Biochemist: Which surface of the target does this nanobody cover? The target is Otu1, a putative ubiquitin thioesterase from Schizosaccharomyces pombe.

Its sequence: MSSLRLRLKYENQSAVETVEANATVGSFLDLVAAKFSLPRNSIALKFGFPPQDIPLVNSDVPLSTLVSSGQQILVLKNAATSFSTNEPAKPPIPNAATKPTFPPQTEISNPPAVSHQSKNTSQDPPYVSTPIGDIALRVMPDDNSCLFRALSKPLGFSPYELREIVANQVLSNPDIYSTAILGKPSIEYASWIRKETSWGGYIELSILSSHFGVEICSVDVKTGRVDSYNPQPATGQRTYIVYSGIHYDLAALAAVLWDTDVDVVLFDASDVTITPYVQQLASLLKNMHYYTDTASFSIRCTICGTGLVGEKDATAHALATGHTQFGEY

The starting nanobody: DVQLVESGGGLVQPGGSLRLSCAASGFTFSHYDVGWFRQAPGKEREFIGEISGGGSYTYYAVSEKGRFTISRDNSKNTLYLQMNSLRPEDTAVYYCAADFGTSYEWRSPTAYDYWGQGTLVTVSS

Structure prediction before any mutation:
């Protein structure tokens, strides 16, 4: 029986909860109320990006029909009965992907390059042959800008420029990018994401997808799951990134495996054949163990949220960052 | 116009040290990764190392074995290469280069969009 692993966020508190796949909205609401010591009738739940309400009126609906494992659930305390019958207008920002996968928000000092640069004896990158050509992995430098580096070619801007676009969108829309959503005030988040040491995740993918009108599909190596960040308005173009737990790389259609100048990295979003090909690449990468298993992290830095495996990793993290507060993941 | 101008090359004895500078203009220097390459006579351009736009990350080619240090001063729009324990085989034209991030090749000549004219370093007694 599968389960849902969800990150619950209430003000400055967060928790990871595992619920049974058949859990109902009502049973989940009871769990949340108990967890944060909140009156059940004062709770609003939101998910996704931009945040959308989880309907609470049909409490017997299975939670799994509304949310996906790995998603963050925002828990809000309603101080008044002011939810409008006119349904508040959606924020003017472009829509994010409908069901993003939430990679762990990990702020690791420059991690060892070895885990994502496992060298084989071949000079060829990992690839799969398909009827339309070779779908190859283009590996990004192993630093905290890997998401932005992977998107630089398809979007046409440097990693710095992509971070600035994100920061500006956050600052321009503070009602949407609230402390509850970002985990810090929008001004602080914008300053934080501008730093090249700050790791990007689902918030950044959603903003960049909508800013450029390009669908971004993130394909998880371990699970094969595809999370689509769907822009509004859309240009009709799609790009694929490959997520390995703490690292992003780019998937490309390579006419010549060792000549990236002729890669195709933007695809027609209506072409239903490309996603299965990238999933084949992810399956190859899974067999090569090209991923970090975030579900097996035993501890987490409570200051920056970094997932860590064992006391050796915690000691290295403390030496690198000065962070010495750890909890269970 | 994007310009990168190397300086500081010259003749140095084996075991000596030399600091190269690269002055950047025509673009916002702090936004982009920059790096050093060298080309010995009759050889291909060889990657030495790179430094990220904000200076937080550096990467060096394994062959340098800690003899070279890359740094940048974004307030002066200048990239530096400190070379120590120089050897005759370090004799080459040294180039700085800027990576505007629109290629996902990394740490190779094809990854870099703009190049300086080079400065000659000669290591001999």
């Amino acid at each position: 029986m599968s389960s849902l692993r969800l990150r619950l966020k209430y003000e400055n508190q967060s928790a990871v909860e595992t619920v049974e796949a058949n859990a109902t909205v009502g049973s989940f609401l009871d769990l949340v109320a108990a967890k944060f010591s909140l009156p059940r009738n004062s709770i609003a739940l939101k998910f996704g990006f931009p945040p959308q309400d989880i309907p609470l009126v049909n409490s017997d609906v299975p939670l799994s029909t509304l949310v996906s494992s790995g998603q963050q659930i925002l828990v809000l305390k309603n101080a008044a009965t002011s939810f409008s019958t006119n349904e508040p207008a959606k924020p003017p920002i472009p829509n994010a992907a409908t069901k993003p996968t939430f990679p762990p928000q990990t702020e690791i000092s420059n991690p060892p390059a070895v885990s994502h640069q496992s060298k084989n004896t071949s000079q060829d990158p990992p690839y799969v042959s398909t009827p339309i050509g070779d779908i190859a992995l283009r590996v990004m430098p192993d630093d905290n800008s890997c998401l932005f580096r992977a998107l630089s070619k398809p979007l046409g801007f440097s990693p710095y420029e992509l971070r600035e676009i994100v920061a500006n969108q956050v600052l321009s829309n503070p009602d949407i990018y609230s402390t509850a959503i970002l985990g810090k005030p929008s001004i602080e988040y914008a300053s934080w994401i501008r730093k090249e040491t700050s790791w990007g995740g689902y918030i950044e993918l959603s903003i960049l997808s909508s800013h450029f009108g390009v669908e971004i599909c993130s394909v998880d190596v371990k699970t094969g799951r595809v999370d689509s960040y769907n822009p509004q308005p859309a240009t009709g173009q799609r790009t694929y990134i490959v997520y390995s737990g703490i690292h992003y790389d780019l998937a490309a259609l390579a006419a010549v495996l060792w000549d990236t100048d002729v890669d195709v990295v933007l695809f027609d979003a209506s072409d239903v054949t490309i996603t299965p090909y990238v999933q084949q690449l992810a399956s190859l990468l899974k067999n090569m163990h090209y991923y970090t298993d975030t579900a097996s992290f035993s501890i987490r830095c409570t200051i920056c949220g970094t997932g860590l495996v064992g006391e050796k990793d915690a000691t290295a993290h403390a030496l690198a960052t000065g962070h010495t507060q750890f909890g269970e993941y | 116009d994007v310009q990168l101008v190397e300086s500081g090359g010259g003749l140095v004895q084996p075991g000596g040290s030399l600091r190269l500078s690269c002055a950047a203009s025509g673009f916002t220097f702090s936004h982009y990764d920059v790096g050093w390459f060298r080309q010995a006579p009759g050889k291909e351009r060889e990657f030495i190392g790179e430094i990220s736009g904000g200076g937080s990350y550096t990467y060096y080619a394994v062959s340098e074995k800690g003899r070279f240090t890359i740094s940048r001063d974004n307030s002066k729009n200048t990239l530096y290469l400190q070379m120590n324990s120089l050897r005759p085989e370090d004799t080459a034209v040294y180039y700085c280069a800027a990576d505007f991030g629109t290629s996902y090749e990394w740490r190779s000549p094809t990854a870099y969009d703009y190049w300086g004219q080079g400065t000659l370093v000669t290591v001999s007694s």

Structural biologist: It covers a patch of helices, loops and strands rich in charged side chains. All structures and binding outcomes here are computed rather than measured. Numbering runs sequentially along each chain, without an antibody scheme.

In the binder's CDR1, His31 meets target Tyr160 and Asp33 pairs with target Arg149. CDR2 surrounds target Glu196 with hydrogen bonds. In CDR3, Tyr104 nestles among target residues including Met140, Lys153 and Leu250, while Trp106 rests on the target's Met140, Pro141 and Arg149.

Biochemist: Could the first step, E50L, boost binding?

Structural biologist: Yes, it is predicted to. Neither side chain at this CDR2 position holds a target contact, but the pose shifts, bringing binder Tyr59 against target Pro141 and Asp143 while binder Tyr32 and Tyr104 give up some contacts. Removing the charge may help indirectly. E50L becomes the template, the best design so far, on which further replacements are made.

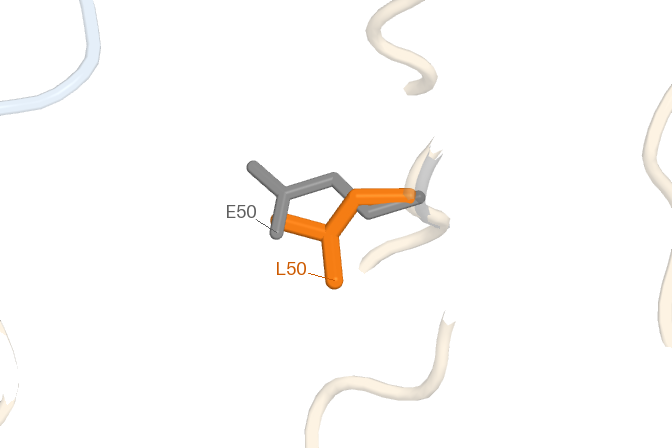
E50L with the old binder overlaid on the new pose, the old side chain gray and the new orange; target residues, otherwise blue, are too distant to appear. Throughout, dashed lines are the polar contacts of just the one model drawn; the text counts only contacts that most of the models share.

Biochemist: If L50A/W106Y/R107T were made, would it lose grip on the target?

Structural biologist: No, its predicted grip stays about the same. In CDR3, Tyr106 keeps target Pro141 and trades target Met140 for Ser118, while position 107 only grazes the target either way. New framework contacts bring no net benefit, and the template stays.

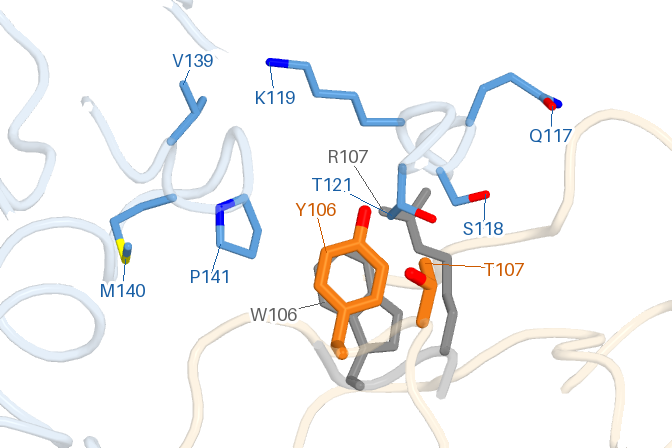
W106Y/R107T beside target Ser118, Lys119, Thr121, Met140 and Pro141.

Biochemist: Does L50A/D99Y/W106Y lose affinity?

Structural biologist: No, computed affinity is preserved, although the binder sits differently. Its Tyr106 lies on target Pro141 and hydrogen-bonds to target Arg149, which Tyr99 in CDR3 just brushes. Binder Ala50 has no lasting contact. The template is unchanged.

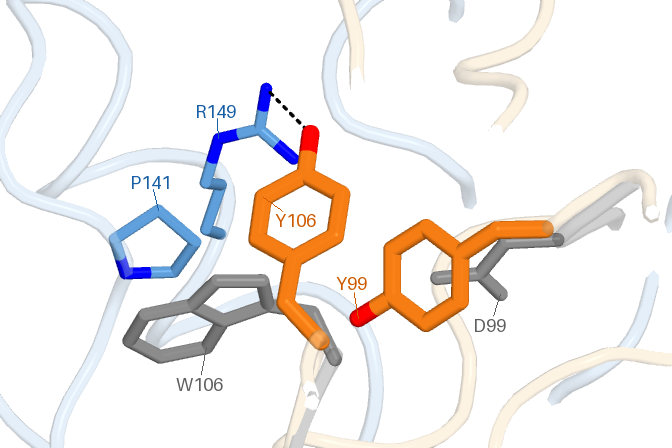
Overlay of D99Y/W106Y with target Pro141 and Arg149.

Biochemist: Can you determine whether binding rises after L50A/V62D/E64V?

Structural biologist: It is predicted to stay flat. Neither position 50 nor framework positions 62 and 64 engage the target, before or after. A shifted pose adds contacts elsewhere, such as binder Tyr57 with target Asn144, but the template stands.

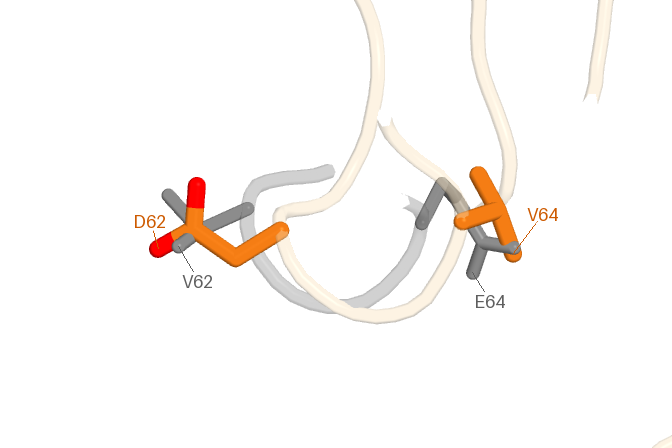
Overlay of V62D/E64V, with no target residue near enough to draw.

Biochemist: Tighter or looser binding after Y57R/T110H?

Structural biologist: Looser, by prediction, so both are dropped. Tyr57 in CDR2 lies against target Asp143, Glu196 and Thr197 and hydrogen-bonds to Asn144; arginine keeps only Asp143. In a different pose, His110 in CDR3 reaches target Phe49, Gln105 and Asp261. Losing the tyrosine's broad ring is a plausible cause, but the two replacements are not separated.

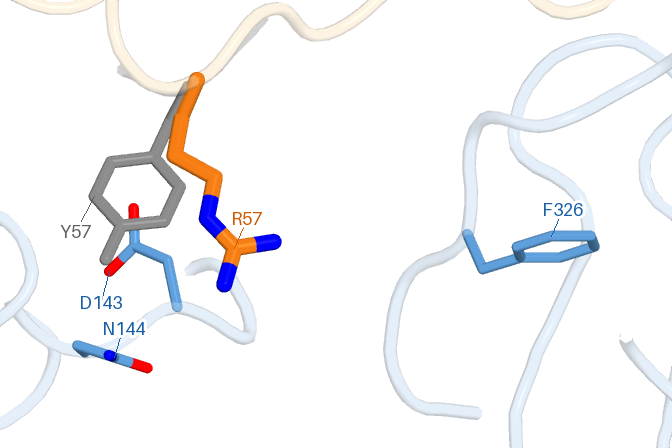
Overlay of Y57R with target Asp143, Asn144 and Phe326.

Biochemist: Assume L50T/W106F/T110R were introduced. Is binding predicted to drop?

Structural biologist: No, it is predicted to stay level. Binder Arg110 forms a salt bridge with target Asp259, where threonine only skimmed target Arg7. Binder Phe106 keeps target Pro141 but releases Met140, and binder Tyr59 and Glu105 also shed contacts. Gains and losses may cancel, and the template remains.

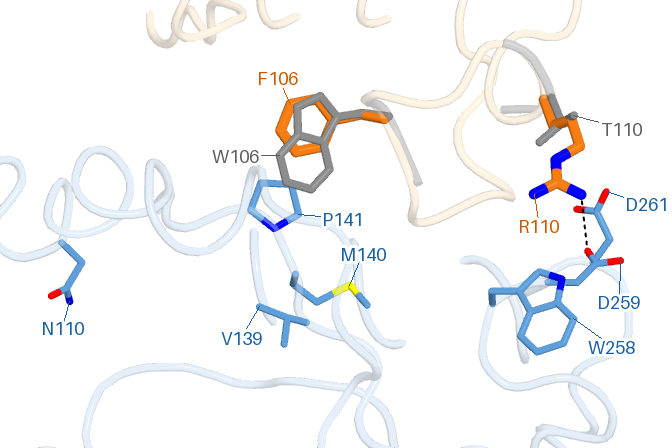
W106F/T110R near target Met140, Pro141, Asp259 and Asp261.

Biochemist: Could L50A/W106F boost binding?

Structural biologist: Yes, a slight boost is predicted. Binder Ala50 has no stable partner, and Phe106 sits on target Pro141 without tryptophan's reach to Met140. Binder Tyr59 also leaves target Asp143, so the contacts do not explain the gain, and neither replacement can take sole credit. Both enter the template.

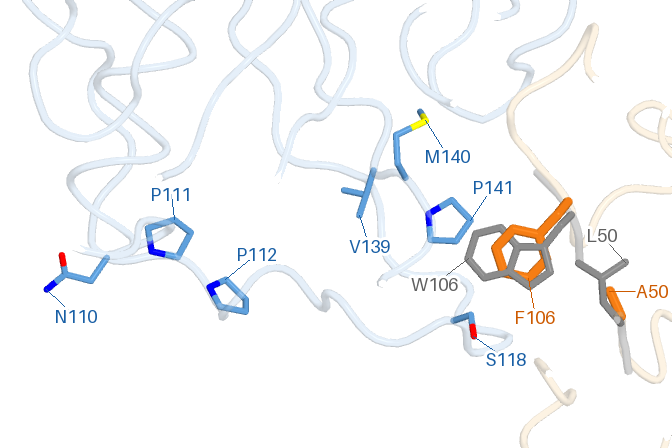
L50A/W106F with target residues including Ser118, Val139, Met140 and Pro141.

Biochemist: Would an A98K/G101S/T110R variant lose its grip?

Structural biologist: No, the modelled grip is much the same. Within CDR3, Ser101 makes a backbone hydrogen bond to target Ser152, Arg110 pairs with target Asp259 and Asp261, and Lys98 finds no steady partner. The extra contacts yield no overall advantage, so none of this is kept.

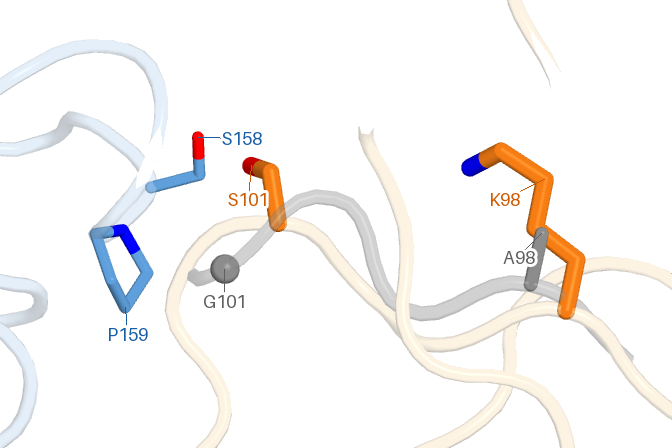
A98K/G101S with target Ser158 and Pro159.

Biochemist: Does the D99Q/F106Y variant lose affinity?

Structural biologist: Yes, predicted affinity is lost, and the template stays. The binder adopts another pose, yet its ring at 106 still meets target Pro141 and its position 99 still has no lasting contact. These local contacts leave the loss unexplained.

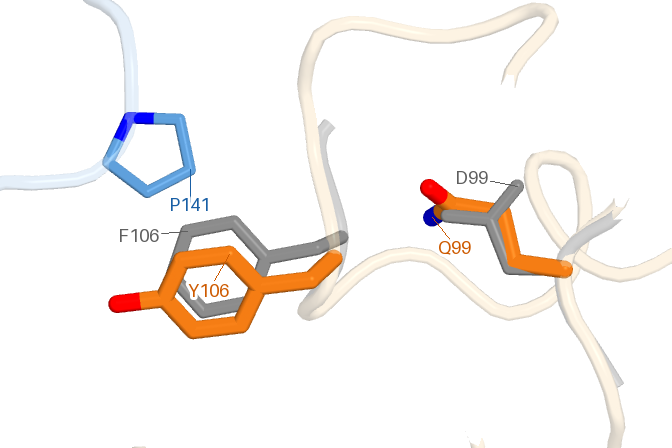
Overlay of D99Q/F106Y with target Pro141.

Biochemist: Tell me whether binding rises after D99M/F106Y.

Structural biologist: No, computed binding stays flat, leaving the template as it is. Binder Tyr106 keeps target Pro141 and adds a hydrogen bond to Ser118, while binder Tyr104 loses target Arg138, Thr260 and Asp263. Binder Met99 holds no contact. Since this step and the previous one differ only at 99, that position seems to matter indirectly.

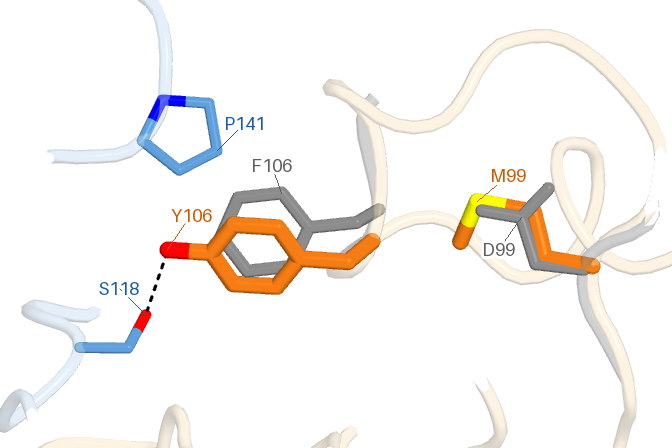
Overlay of D99M/F106Y with target Ser118 and Pro141.

Biochemist: Tighter or looser with T110R alone?

Structural biologist: Slightly tighter, in the prediction. In this template, binder Thr110 hydrogen-bonds to target Asp261; arginine makes salt bridges with both Asp259 and Asp261. A long, positive side chain plausibly suits this acidic target loop, though the benefit does not show in the earlier combinations. T110R is carried forward.

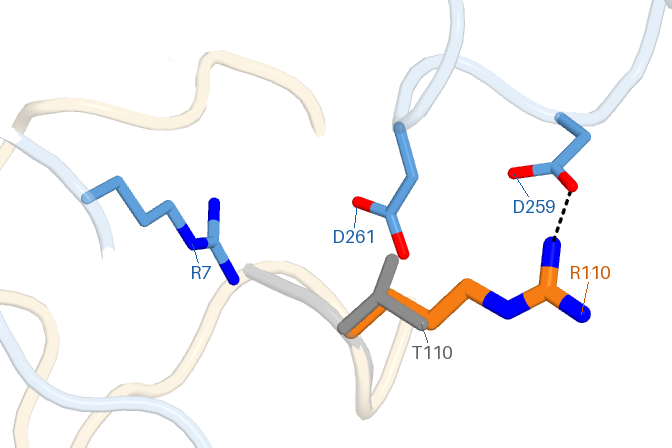
Overlay of T110R with target Arg7, Asp259 and Asp261.

Biochemist: Suppose S30R/V62K were introduced. Would binding drop?

Structural biologist: No, it is expected to stay level. Arg30 in CDR1 gains a hydrogen bond to target Tyr160 that serine lacks, while framework position 62 remains unengaged. The binder's N-terminus also picks up target Arg5 and Thr18, but none of this displaces the template.

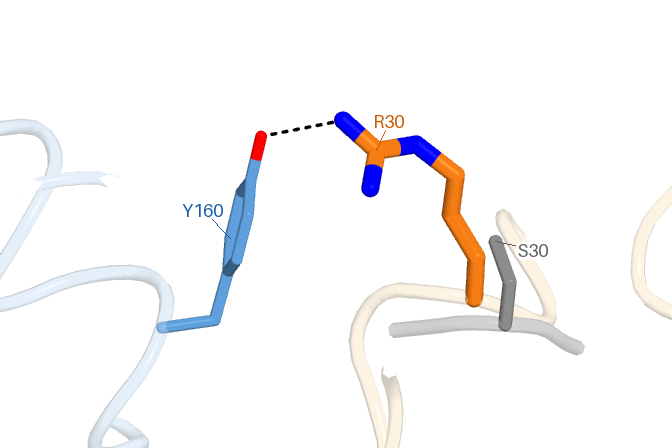
S30R beside target Tyr160.

Biochemist: Could A98K/T102V strengthen binding?

Structural biologist: No, predicted binding holds level. Thr102 in CDR3 touches target Gly156, and the similarly sized but nonpolar valine adds Phe157. Binder Lys98 makes no stable contact. The framework gains target His116 as binder Tyr32 loses target Ser158. The template is retained.

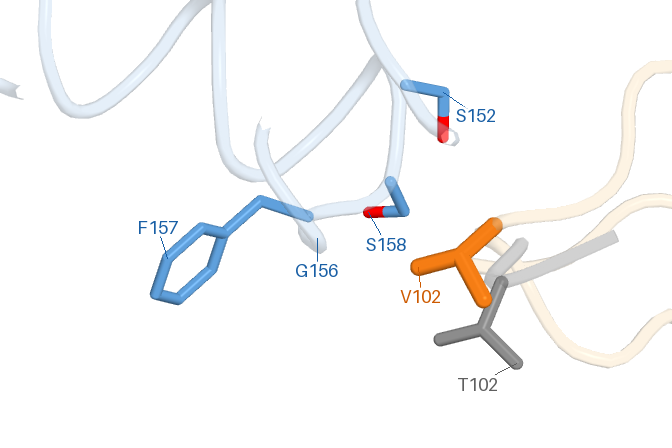
Overlay of T102V with target Ser152, Gly156, Phe157 and Ser158.

Biochemist: If G53Y were made, would the binder lose grip?

Structural biologist: No, its grip is predicted to tighten. Gly53 in CDR2 hardly reaches target Glu196. Tyrosine lies against the target's Pro159, Tyr160 and Glu196 and hydrogen-bonds to its Arg163. The ring probably fills space that glycine leaves empty, with a hydroxyl suited to the polar edge. This step isolates the replacement, and Tyr53 joins the template.

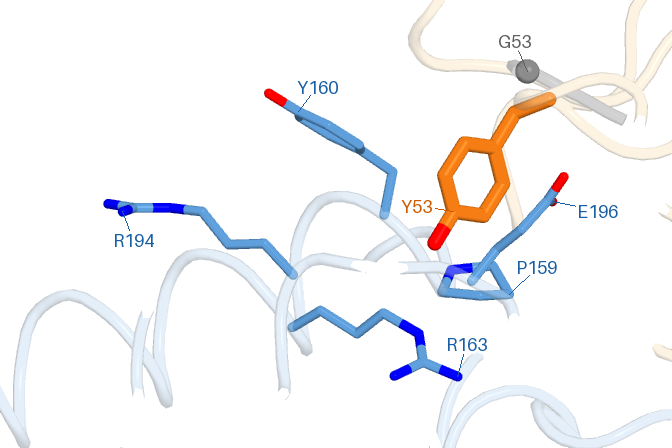
G53Y among target Pro159, Tyr160, Arg163, Arg194 and Glu196.

Biochemist: Does A98K/D99E lose affinity for the target?

Structural biologist: No, it gains predicted affinity, and both replacements are kept. Neither CDR3 position has a steady target contact before or after, though the pose shifts and binder Thr102 now meets target Phe157. The pair may influence the loop's shape, but that is conjecture. Neither appears alone, so the credit belongs to the pair.

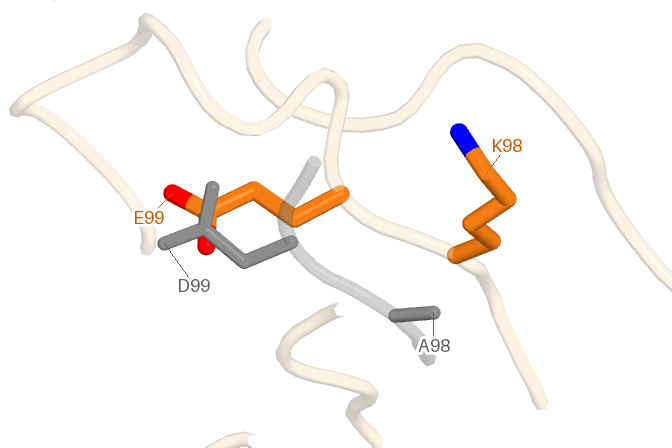
A98K/D99E, with no target residue close enough to show.

Biochemist: Can you determine whether binding rises after G54E?

Structural biologist: It stays flat in the prediction. Position 54 in CDR2 keeps its backbone hydrogen bond to target Glu196, and glutamate adds packing and a bond to that residue's backbone. It also brings two negative charges together, which may offset the benefit. The template keeps glycine.

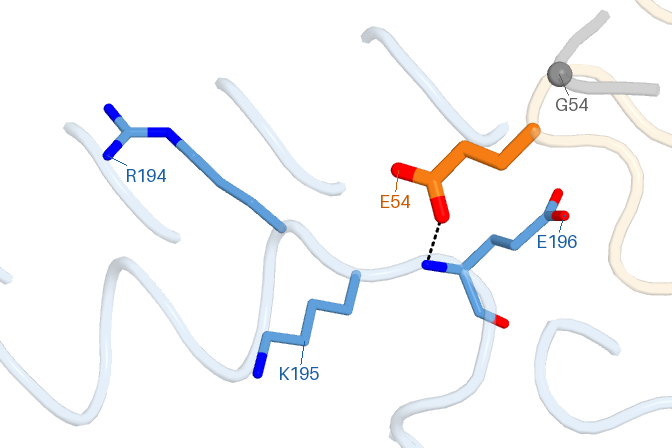
G54E beside target Arg194, Lys195 and Glu196.

Biochemist: Tighter or looser after K65Q/F100R?

Structural biologist: Neither, really, as modelled. Framework Gln65 gains a hydrogen bond to target Asn58, while position 100 in CDR3 stays without a partner. In the shifted pose, binder Arg110 loses its salt bridge to target Asp261. Neither replacement is adopted.

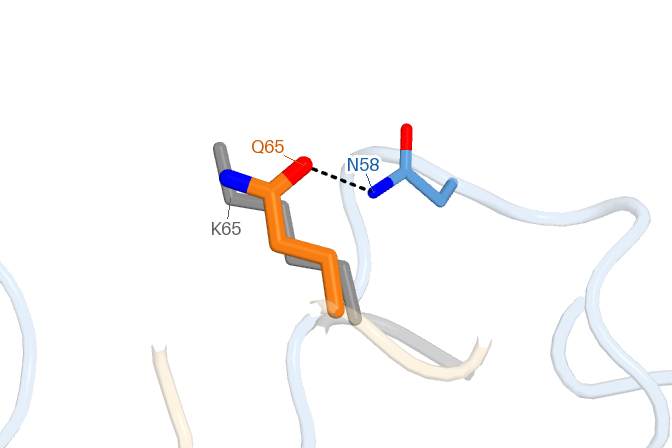
Overlay of K65Q with target Asn58.

Biochemist: Assume F100R comes by itself. Is binding predicted to drop?

Structural biologist: No, it is predicted to stay level. Neither phenylalanine nor arginine holds onto the target here, which may explain the tolerance. Binder Tyr59 gains target Asp142, while binder Arg110 again loses its pairing with target Asp261. The template stays.

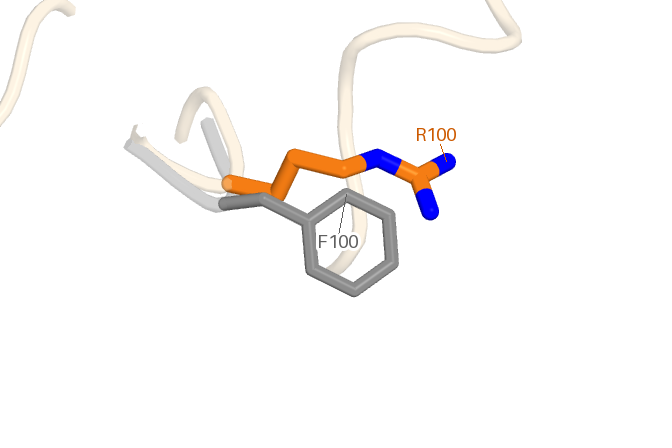
F100R, with no target residue within drawing distance.

Biochemist: Could V62D/E64V/F106W boost binding?

Structural biologist: No, computed binding stays level, and the template stands. Binder Trp106 rests on target Pro141 just as phenylalanine does, and the two framework replacements make no lasting contact. Binder Gln39 and Tyr95 gain target Phe49, perhaps compensating as binder Arg110 loses its salt bridges.

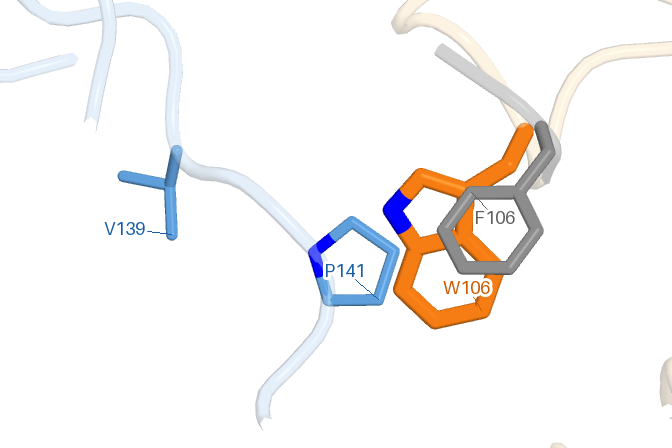
Overlay of F106W with target Val139 and Pro141.

Biochemist: Which design comes out best overall?

Structural biologist: The one carrying E50A/G53Y/A98K/D99E/W106F/T110R relative to the start. It is predicted to bind far better than the starting nanobody, and its interface is modelled with confidence.

Its sequence: DVQLVESGGGLVQPGGSLRLSCAASGFTFSHYDVGWFRQAPGKEREFIGAISYGGSYTYYAVSEKGRFTISRDNSKNTLYLQMNSLRPEDTAVYYCAKEFGTSYEFRSPRAYDYWGQGTLVTVSS

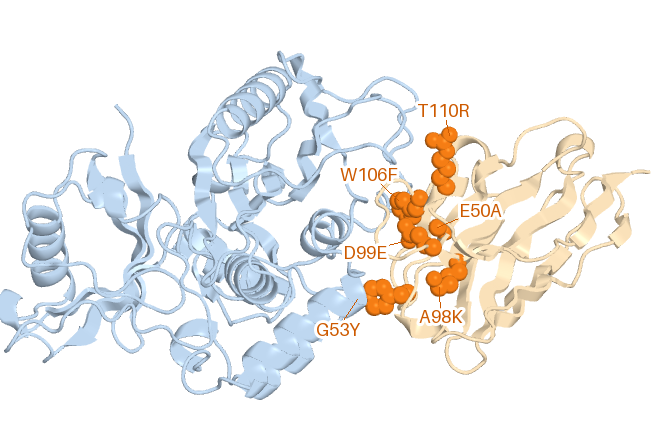
The final complex, with the target pale blue, the binder pale orange and side chains that differ from the start as orange spheres.

Biochemist: What does this target want from a binder, then?

Structural biologist: The predictions favor aromatic side chains that combine packing with hydrogen bonding. Binder Tyr53 is the clearest case, covering target Pro159 and Tyr160 and bonding to Arg163. Binder Tyr57 and Tyr59 gather around target Asp143, and binder Tyr104 lies among target Arg138, Met140, Lys153 and Leu250. Every ring tried at binder position 106 meets target Pro141, with no isolated advantage for phenylalanine.

The favored design also keeps its polar anchors: binder His31 on target Tyr160, binder Asp33 on target Arg149, binder Glu105 on target Thr260, and the serines and glycines of CDR2 around target Glu196. Most of these are never replaced, so their importance is inferred from contacts. Arginine at binder position 110 adds a slight predicted benefit beside target Asp259 and Asp261. Away from direct contact, the predictions favor an uncharged residue at binder position 50 and the Lys98 and Glu99 pair.

They argue against Y57R/T110H and D99Q/F106Y, each as a combination, and offer no reward for another acid beside target Glu196 or for scattered new framework contacts.